# Side-chain preferences at a minibinder interface with a *Phnomibacter* peptidase domain protein

The target, a peptidase S24/S26A/S26B/S26C domain-containing protein from *Phnomibacter*, has the sequence: MVQEKIQARNLIGEMRQKDELFDNHHFMVHSSRLAAAGFLPGDELLIDRKALPVPGAILLLELDGKLLLRRLGQQQHAWQLLPLHSGLASFEWPFYQPLPLVGVVKKILRTVAA

The starting design, an 80-residue minibinder, is: MKESLEKVLRILEGVKKEPDDEVNLLGLEYDKETNEVTIRNSNVEKVSLPAEEFEKISDLIPLGSDKDKDYMIRFFKKLQ

A model of the two together, with the target as the first chain:
């Protein structure tokens, strides 16, 4: 009984780790300019490929051969893609065009090195 | 193996570029149906290789930041 409960609990934990690996894109941040938005070099981002984009979420997008990170805003007739640092301007995306979405940032994992 | 290593090194060199106008990321993805790992950078440069080849290549990378090698090793351990 106890051994069976321990094995079942370990299996459930193992399944959840693999689900996160398979259901999410996994990135490591190298940029140093995103600190004001809370992203540091070495941070790991889990990108939920299946999440629906909602205002306030941080999106990973693919546009013109580059990856972008933007906070999603909304105006009356369009999405607004807000910058994560002051060197960039926002831009709009019409509601009738699908967002070039890679996924929604779900988690930031930060390892404290010894 | 040599060709795959050169492609991975090119991806890692792309991460070392310092884009001042957006984001610089190193990405890893596993496809369980093909058993392949895809490595990509922010310029959407990517290479896919079998997971066992990925493991061998991660051991052979003597350079790059220790962060990149450590990241690849941690990712591979999750695949096991």

The site centres on the target strand from His25 to Val29, which pairs with the binder's first strand. The binder's third helix reaches the target's Leu21, Met28 and Glu44, while its loops meet the region around the target's Leu67. All structures and outcomes described here are computed, not measured, and real binding may differ.

Each candidate edits the current lead, initially the starting design, and is compared with it.

## 1. Y71T

The binder's Tyr71, in the third helix, packs against the target's Phe27, Met28 and Glu44 and hydrogen-bonds to the target backbone at residues 26 to 28. Y71T is predicted to render the binder less potent, and is discarded. Threonine only grazes the target's Met28 and the binder shifts, probably because so short a side chain cannot fill the ring's space.

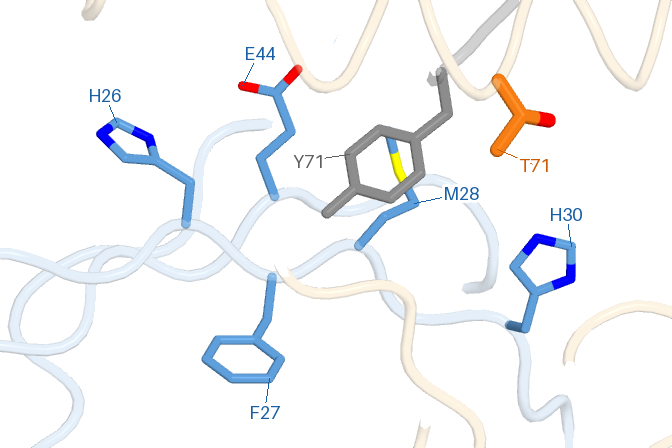
Y71T beside the target's His26, Phe27, Met28, His30 and Glu44, with the old side chain gray, the new one orange and target residues blue. Here and below, any dashes link polar atoms that lie close in one sampled model; only those that persist from model to model count as bonds in the text.

## 2. Y71F

This edit removes only the hydroxyl through which the binder's Tyr71 bonds to the target backbone. Carrying Y71F, the modelled complex appears more stable, and the candidate becomes the current lead. Phenylalanine gives up the hydrogen bonds but packs against the target's His26, Phe27, Met28 and Glu44. The ring seems to be what matters, and the hydrogen bonds may not repay the cost of burying a polar group.

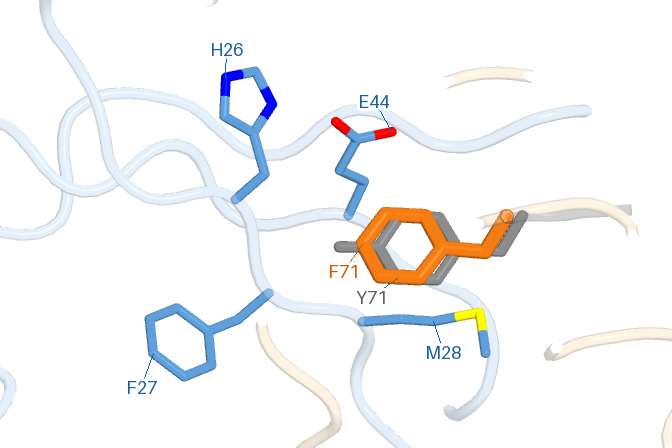
Y71F with the target's His26, Phe27, Met28 and Glu44.

## 3. V15N+E22W

The binder's Val15, in the first helix, rests on the target's His30. Its loop residue Glu22 touches the target's Leu68 and Leu88 and forms a salt bridge with Arg70. With V15N+E22W, the binder is expected to bind less strongly, so neither edit is kept. Asparagine scarcely reaches the target's His30, while tryptophan lies against Lys66 and Leu68 and cannot form the salt bridge. Either edit could be responsible.

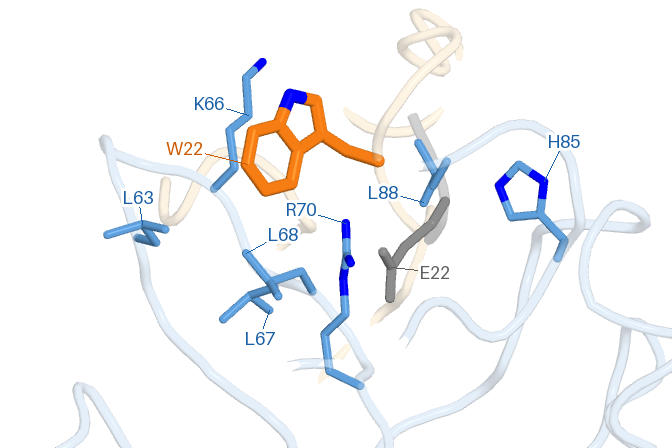
E22W with target residues including Lys66, Leu68, Arg70 and Leu88.

## 4. V23A+E29S

The binder's loop residue Val23 touches the target's Leu67, Leu68 and Leu69, and its first-strand Glu29 packs against and hydrogen-bonds to the target's His25. V23A+E29S is predicted to render the binder more potent, and both edits enter the current lead.

Alanine retains only the target's Leu69, and serine still lies against His25. The binder's Leu25 now also reaches the target's Leu69, and the backbone of its Tyr30 bonds to the target's Arg49. Smaller side chains may let the strand settle more closely, though neither edit can be credited alone.

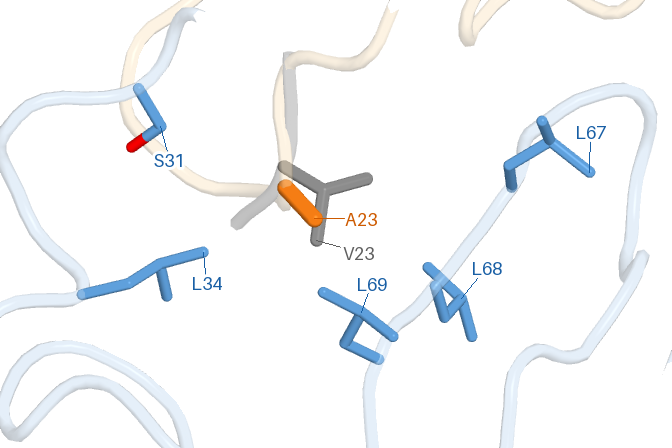
V23A with the target's Ser31, Leu34, Leu67, Leu68 and Leu69.

## 5. L28F

The binder's Leu28, in the first strand, pairs with the target's His26 through backbone hydrogen bonding. Carrying L28F, the modelled complex appears less stable, and the edit is dropped. The pairing survives and the ring finds no target contact of its own. The contacts do not explain the loss, though the extra bulk may fit poorly within the binder.

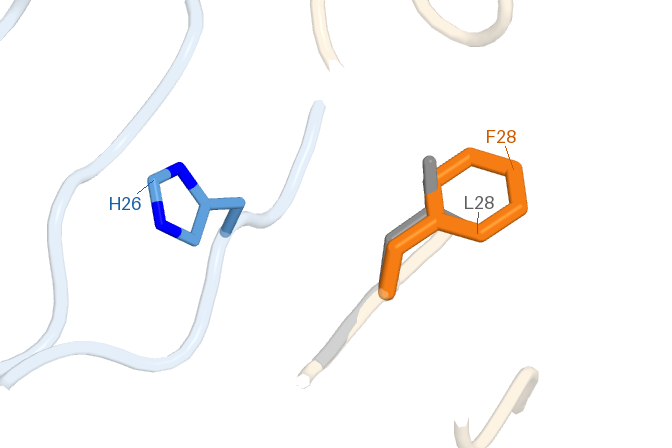
L28F with the target's His26.

## 6. R40I

The binder's Arg40, in the second strand, lies against the target's Phe27. With R40I, the binder is expected to bind more strongly, and this candidate becomes the current lead. Isoleucine touches the target's Phe27 and Leu67, and the binder's Asn43 gains a hydrogen bond to the target's Lys66. A branched nonpolar residue probably suits both the strand and this hydrophobic patch better than a flexible, charged one.

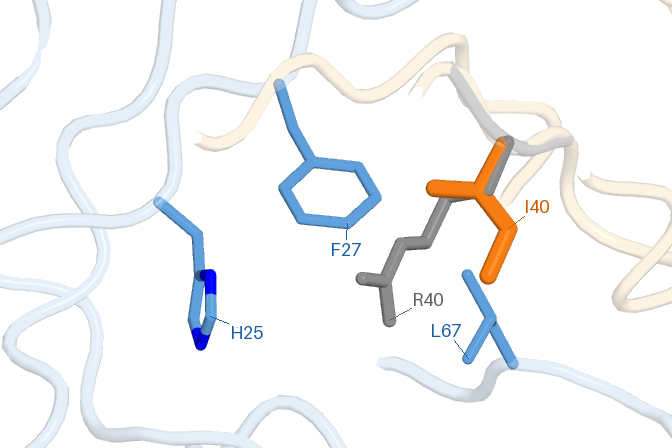
R40I with the target's His25, Phe27 and Leu67.

## 7. F71Q

The binder's Phe71 lies against the target's His26, Phe27, Met28 and Glu44. F71Q is predicted to render the binder far less potent, and is not retained. The binder moves, leaving glutamine only brushing the target's Thr111, and its Tyr30 loses contact with the target's Phe22 and Arg49. A flexible amide apparently cannot anchor the helix as a flat, nonpolar ring does.

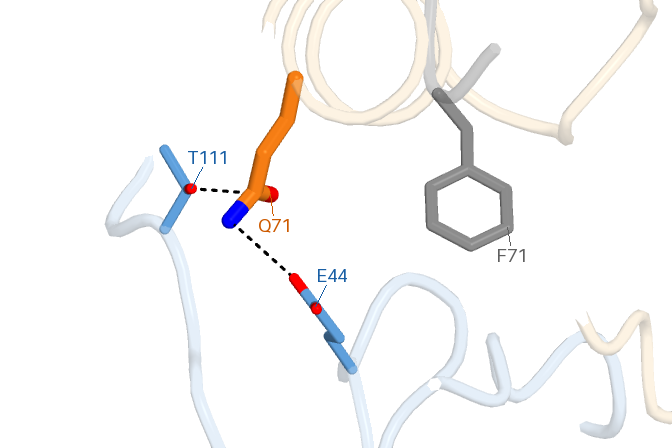
F71Q with the target's Glu44 and Thr111, the previous binder laid onto the candidate's pose.

## 8. V15N

Here the binder's Val15, which rests on the target's His30, is edited alone. Carrying V15N, the modelled complex appears less stable, so valine stays. Asparagine still touches the target's His30, but the following binder loop trades contacts, gaining some with the target's Arg33 and Leu34 while losing packing on His30, Ser31 and Leu69. Valine may hold this loop in a more favourable position, and V15N may also have contributed to the loss in candidate 3.

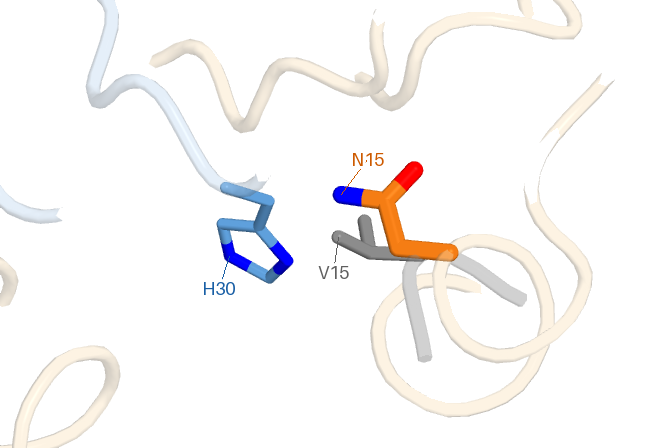
V15N with the target's His30.

## 9. D68Y

The binder's Asp68, in the third helix, hydrogen-bonds to the target's His30. With D68Y, the binder is expected to bind less strongly, and the current lead is unchanged. Tyrosine keeps a hydrogen bond to that histidine and adds packing on the target's Met28, while the binder's Ser29 stops packing on the target's His25. These changes offer no clear explanation, although a compact carboxylate may be the better partner for histidine.

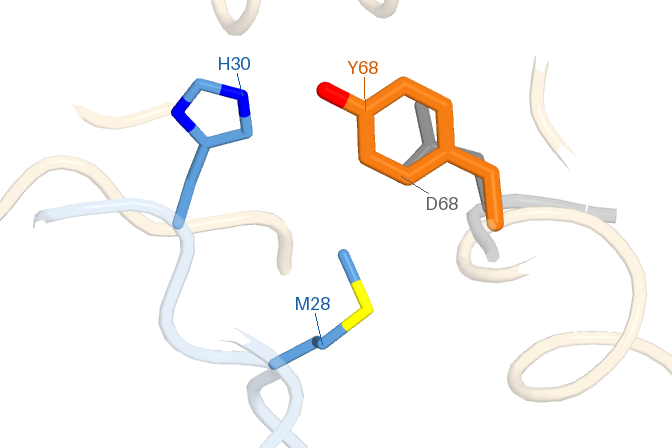
D68Y with the target's Met28 and His30.

## 10. F71H

This edit exchanges the binder's Phe71, seated against the target's His26 to Met28 and Glu44, for another aromatic residue. F71H is predicted to render the binder far less potent, and is discarded. Histidine makes no lasting target contact, the binder shifts, and its Asp68 loses the bond to the target's His30. Aromaticity alone seems insufficient when the ring is smaller and polar.

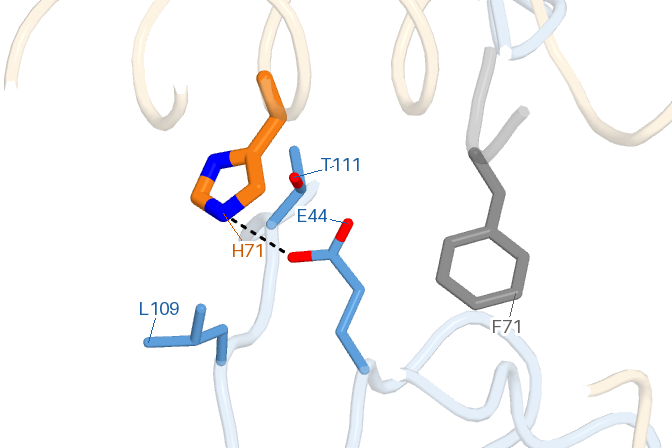
F71H with the target's Glu44, Leu109 and Thr111, the previous binder laid onto the candidate's pose.

## 11. F75N+K78N

Both positions lie in the binder's third helix. Phe75 packs against the target's Leu21 and His26, while Lys78 touches the target's Leu21 and forms salt bridges with Glu20 and Glu44. Carrying F75N+K78N, the modelled complex appears much less stable, and the pair is dropped. Neither asparagine holds a target contact, and the binder moves. Lost packing, lost charge pairing and asparagine's low helix propensity could all contribute, and the two edits cannot be separated.

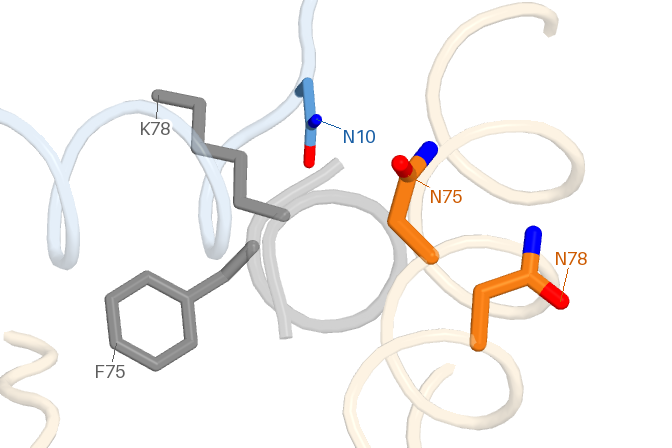
F75N+K78N with the target's Asn10, the previous binder laid onto the candidate's pose.

## 12. I40V

The binder's Ile40 touches the target's Phe27 and Leu67. With I40V, the binder is expected to bind about as strongly, and the current lead keeps isoleucine. Valine retains the target's Phe27 but no longer reaches Leu67. That second contact therefore seems dispensable, suggesting that the gain from R40I comes mainly from replacing arginine with a branched hydrophobic residue.

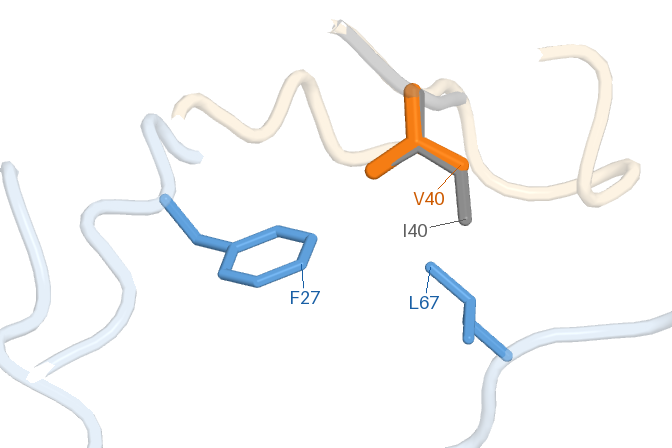
I40V with the target's Phe27 and Leu67.

## 13. L79I

The binder's Leu79, near the end of the third helix, packs against the target's Leu21. L79I is predicted to render the binder less potent, so leucine remains. Isoleucine makes no persistent target contact, and the bond from the binder's Tyr30 to the target's Arg49 disappears. Since the two side chains are isomers, shape is the likely cause: isoleucine branches nearer the backbone and suits a helix less well.

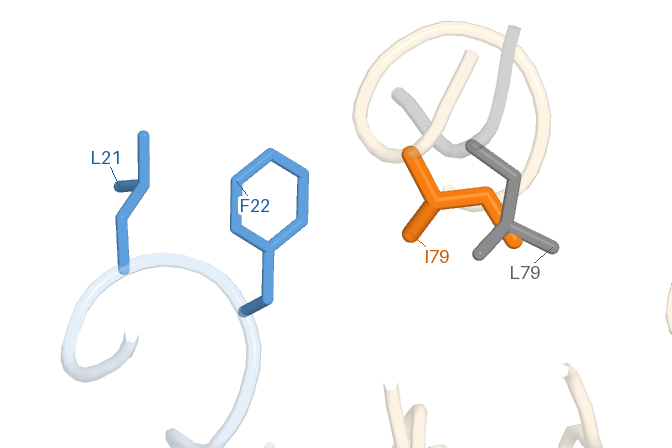
L79I with the target's Leu21 and Phe22.

## 14. N41H

The binder's Asn41, in the second strand, only grazes the target's Leu67. Carrying N41H, the modelled complex appears much less stable, and the edit is not kept. Histidine finds no regular partner on the target, and the binder's Ser29 and Asn43 lose hydrogen bonds to the target's His25 and Lys66, respectively. So slight an original contact cannot explain the large effect; asparagine may instead support the binder's local structure.

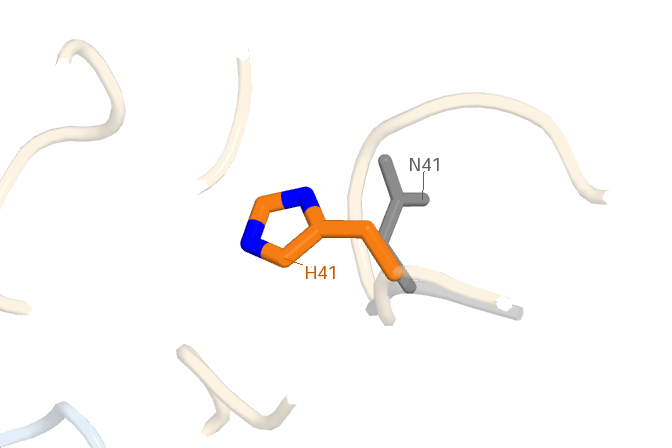
N41H, with no target residue close enough to be drawn.

## 15. S29H+L79S

In the current lead, the binder's Ser29 packs against and hydrogen-bonds to the target's His25, and its Leu79 touches the target's Leu21. With S29H+L79S, the binder is expected to bind far less strongly, and both edits are discarded. Histidine keeps the packing without the hydrogen bond, the new serine has no lasting target contact, and the binder shifts. Losing leucine plausibly contributes, as in candidate 13, but neither edit's share is known.

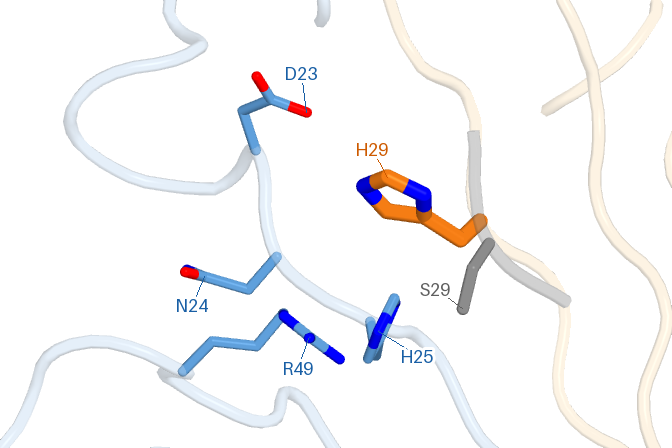
S29H with the target's Asp23, Asn24, His25 and Arg49.

## 16. F71Y

This edit returns a hydroxyl to the binder's Phe71, which packs against the target's His26 to Met28 and Glu44. F71Y is predicted to render the binder far less potent, so phenylalanine stays. Tyrosine bonds to the target backbone at His26 and Phe27, but no longer packs on His26, and the binder's Tyr30 loses its bond to the target's Arg49. As candidate 2 suggests, the hydroxyl seems to cost more than its hydrogen bonds return.

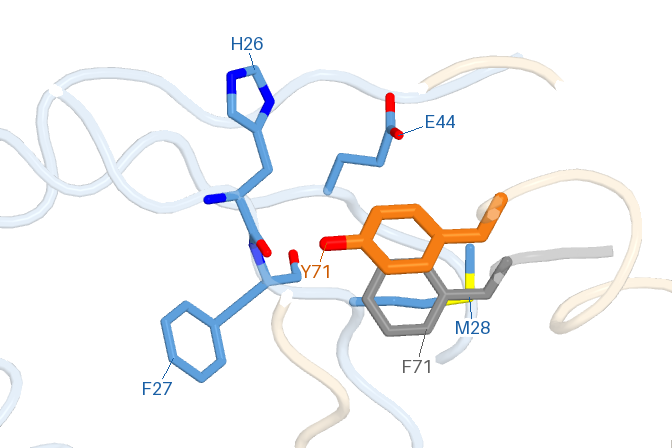
F71Y with the target's His26, Phe27, Met28 and Glu44.

## 17. L26A

The binder's Leu26, in the first strand, pairs backbone to backbone with the target's Met28. Carrying L26A, the modelled complex appears much less stable, and the current lead stands. The pairing persists, but the binder's Ala23, Ser29 and Lys67 lose packing on the target's Leu69, His25 and Met28, respectively. The effect is probably indirect, with leucine bracing the strand within the binder in a way that alanine cannot.

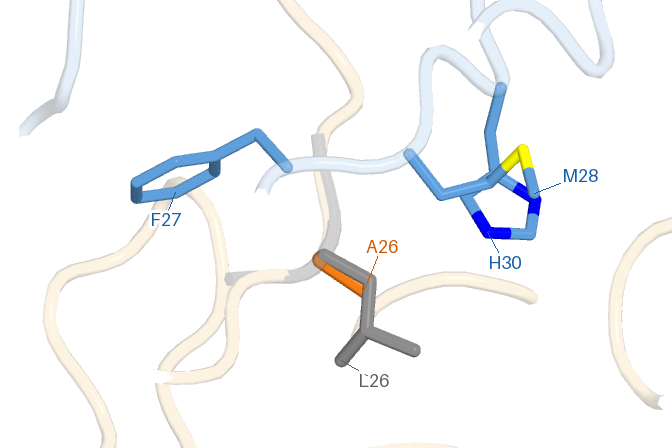
L26A with the target's Phe27, Met28 and His30.

## The final design and what the target favours

The best design is candidate 6, which carries V23A+E29S+R40I+Y71F. It has a confidently modelled interface and is predicted to bind far more strongly than the starting design.

Its sequence is: MKESLEKVLRILEGVKKEPDDEANLLGLSYDKETNEVTIINSNVEKVSLPAEEFEKISDLIPLGSDKDKDFMIRFFKKLQ

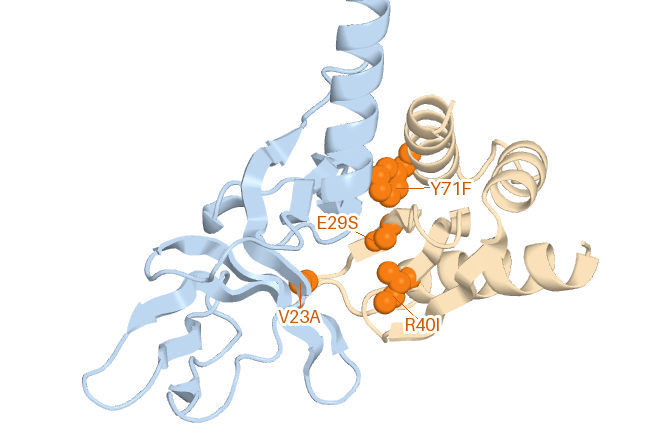
The final complex, with the target pale blue, the binder pale orange and side chains that differ from the start as orange spheres.

The predictions favour a binder that pairs its first strand with the target's His26 and Met28 and lays a helix alongside. The clearest preference is for phenylalanine at binder position 71, against the target's His26 to Met28; threonine, glutamine, histidine and even tyrosine fare worse. Further along the helix, the binder's Phe75, Lys78 and Leu79 cover the target's Leu21, with lysine also pairing with the target's Glu20 and Glu44, although only Leu79 is tested alone.

At binder position 40, the predictions favour isoleucine or valine over arginine against the target's Phe27. Small residues at binder positions 23 and 29 are favoured as a pair, and the binder's Val15 and Asp68 are preferred beside the target's His30. The binder's Leu26, Leu28 and Asn41 are best preserved, although their side chains do little directly at the interface. The changes to avoid are polar groups at position 71, loss of the helix's hydrophobic contacts, and bulkier rings at positions 28, 41 and 68.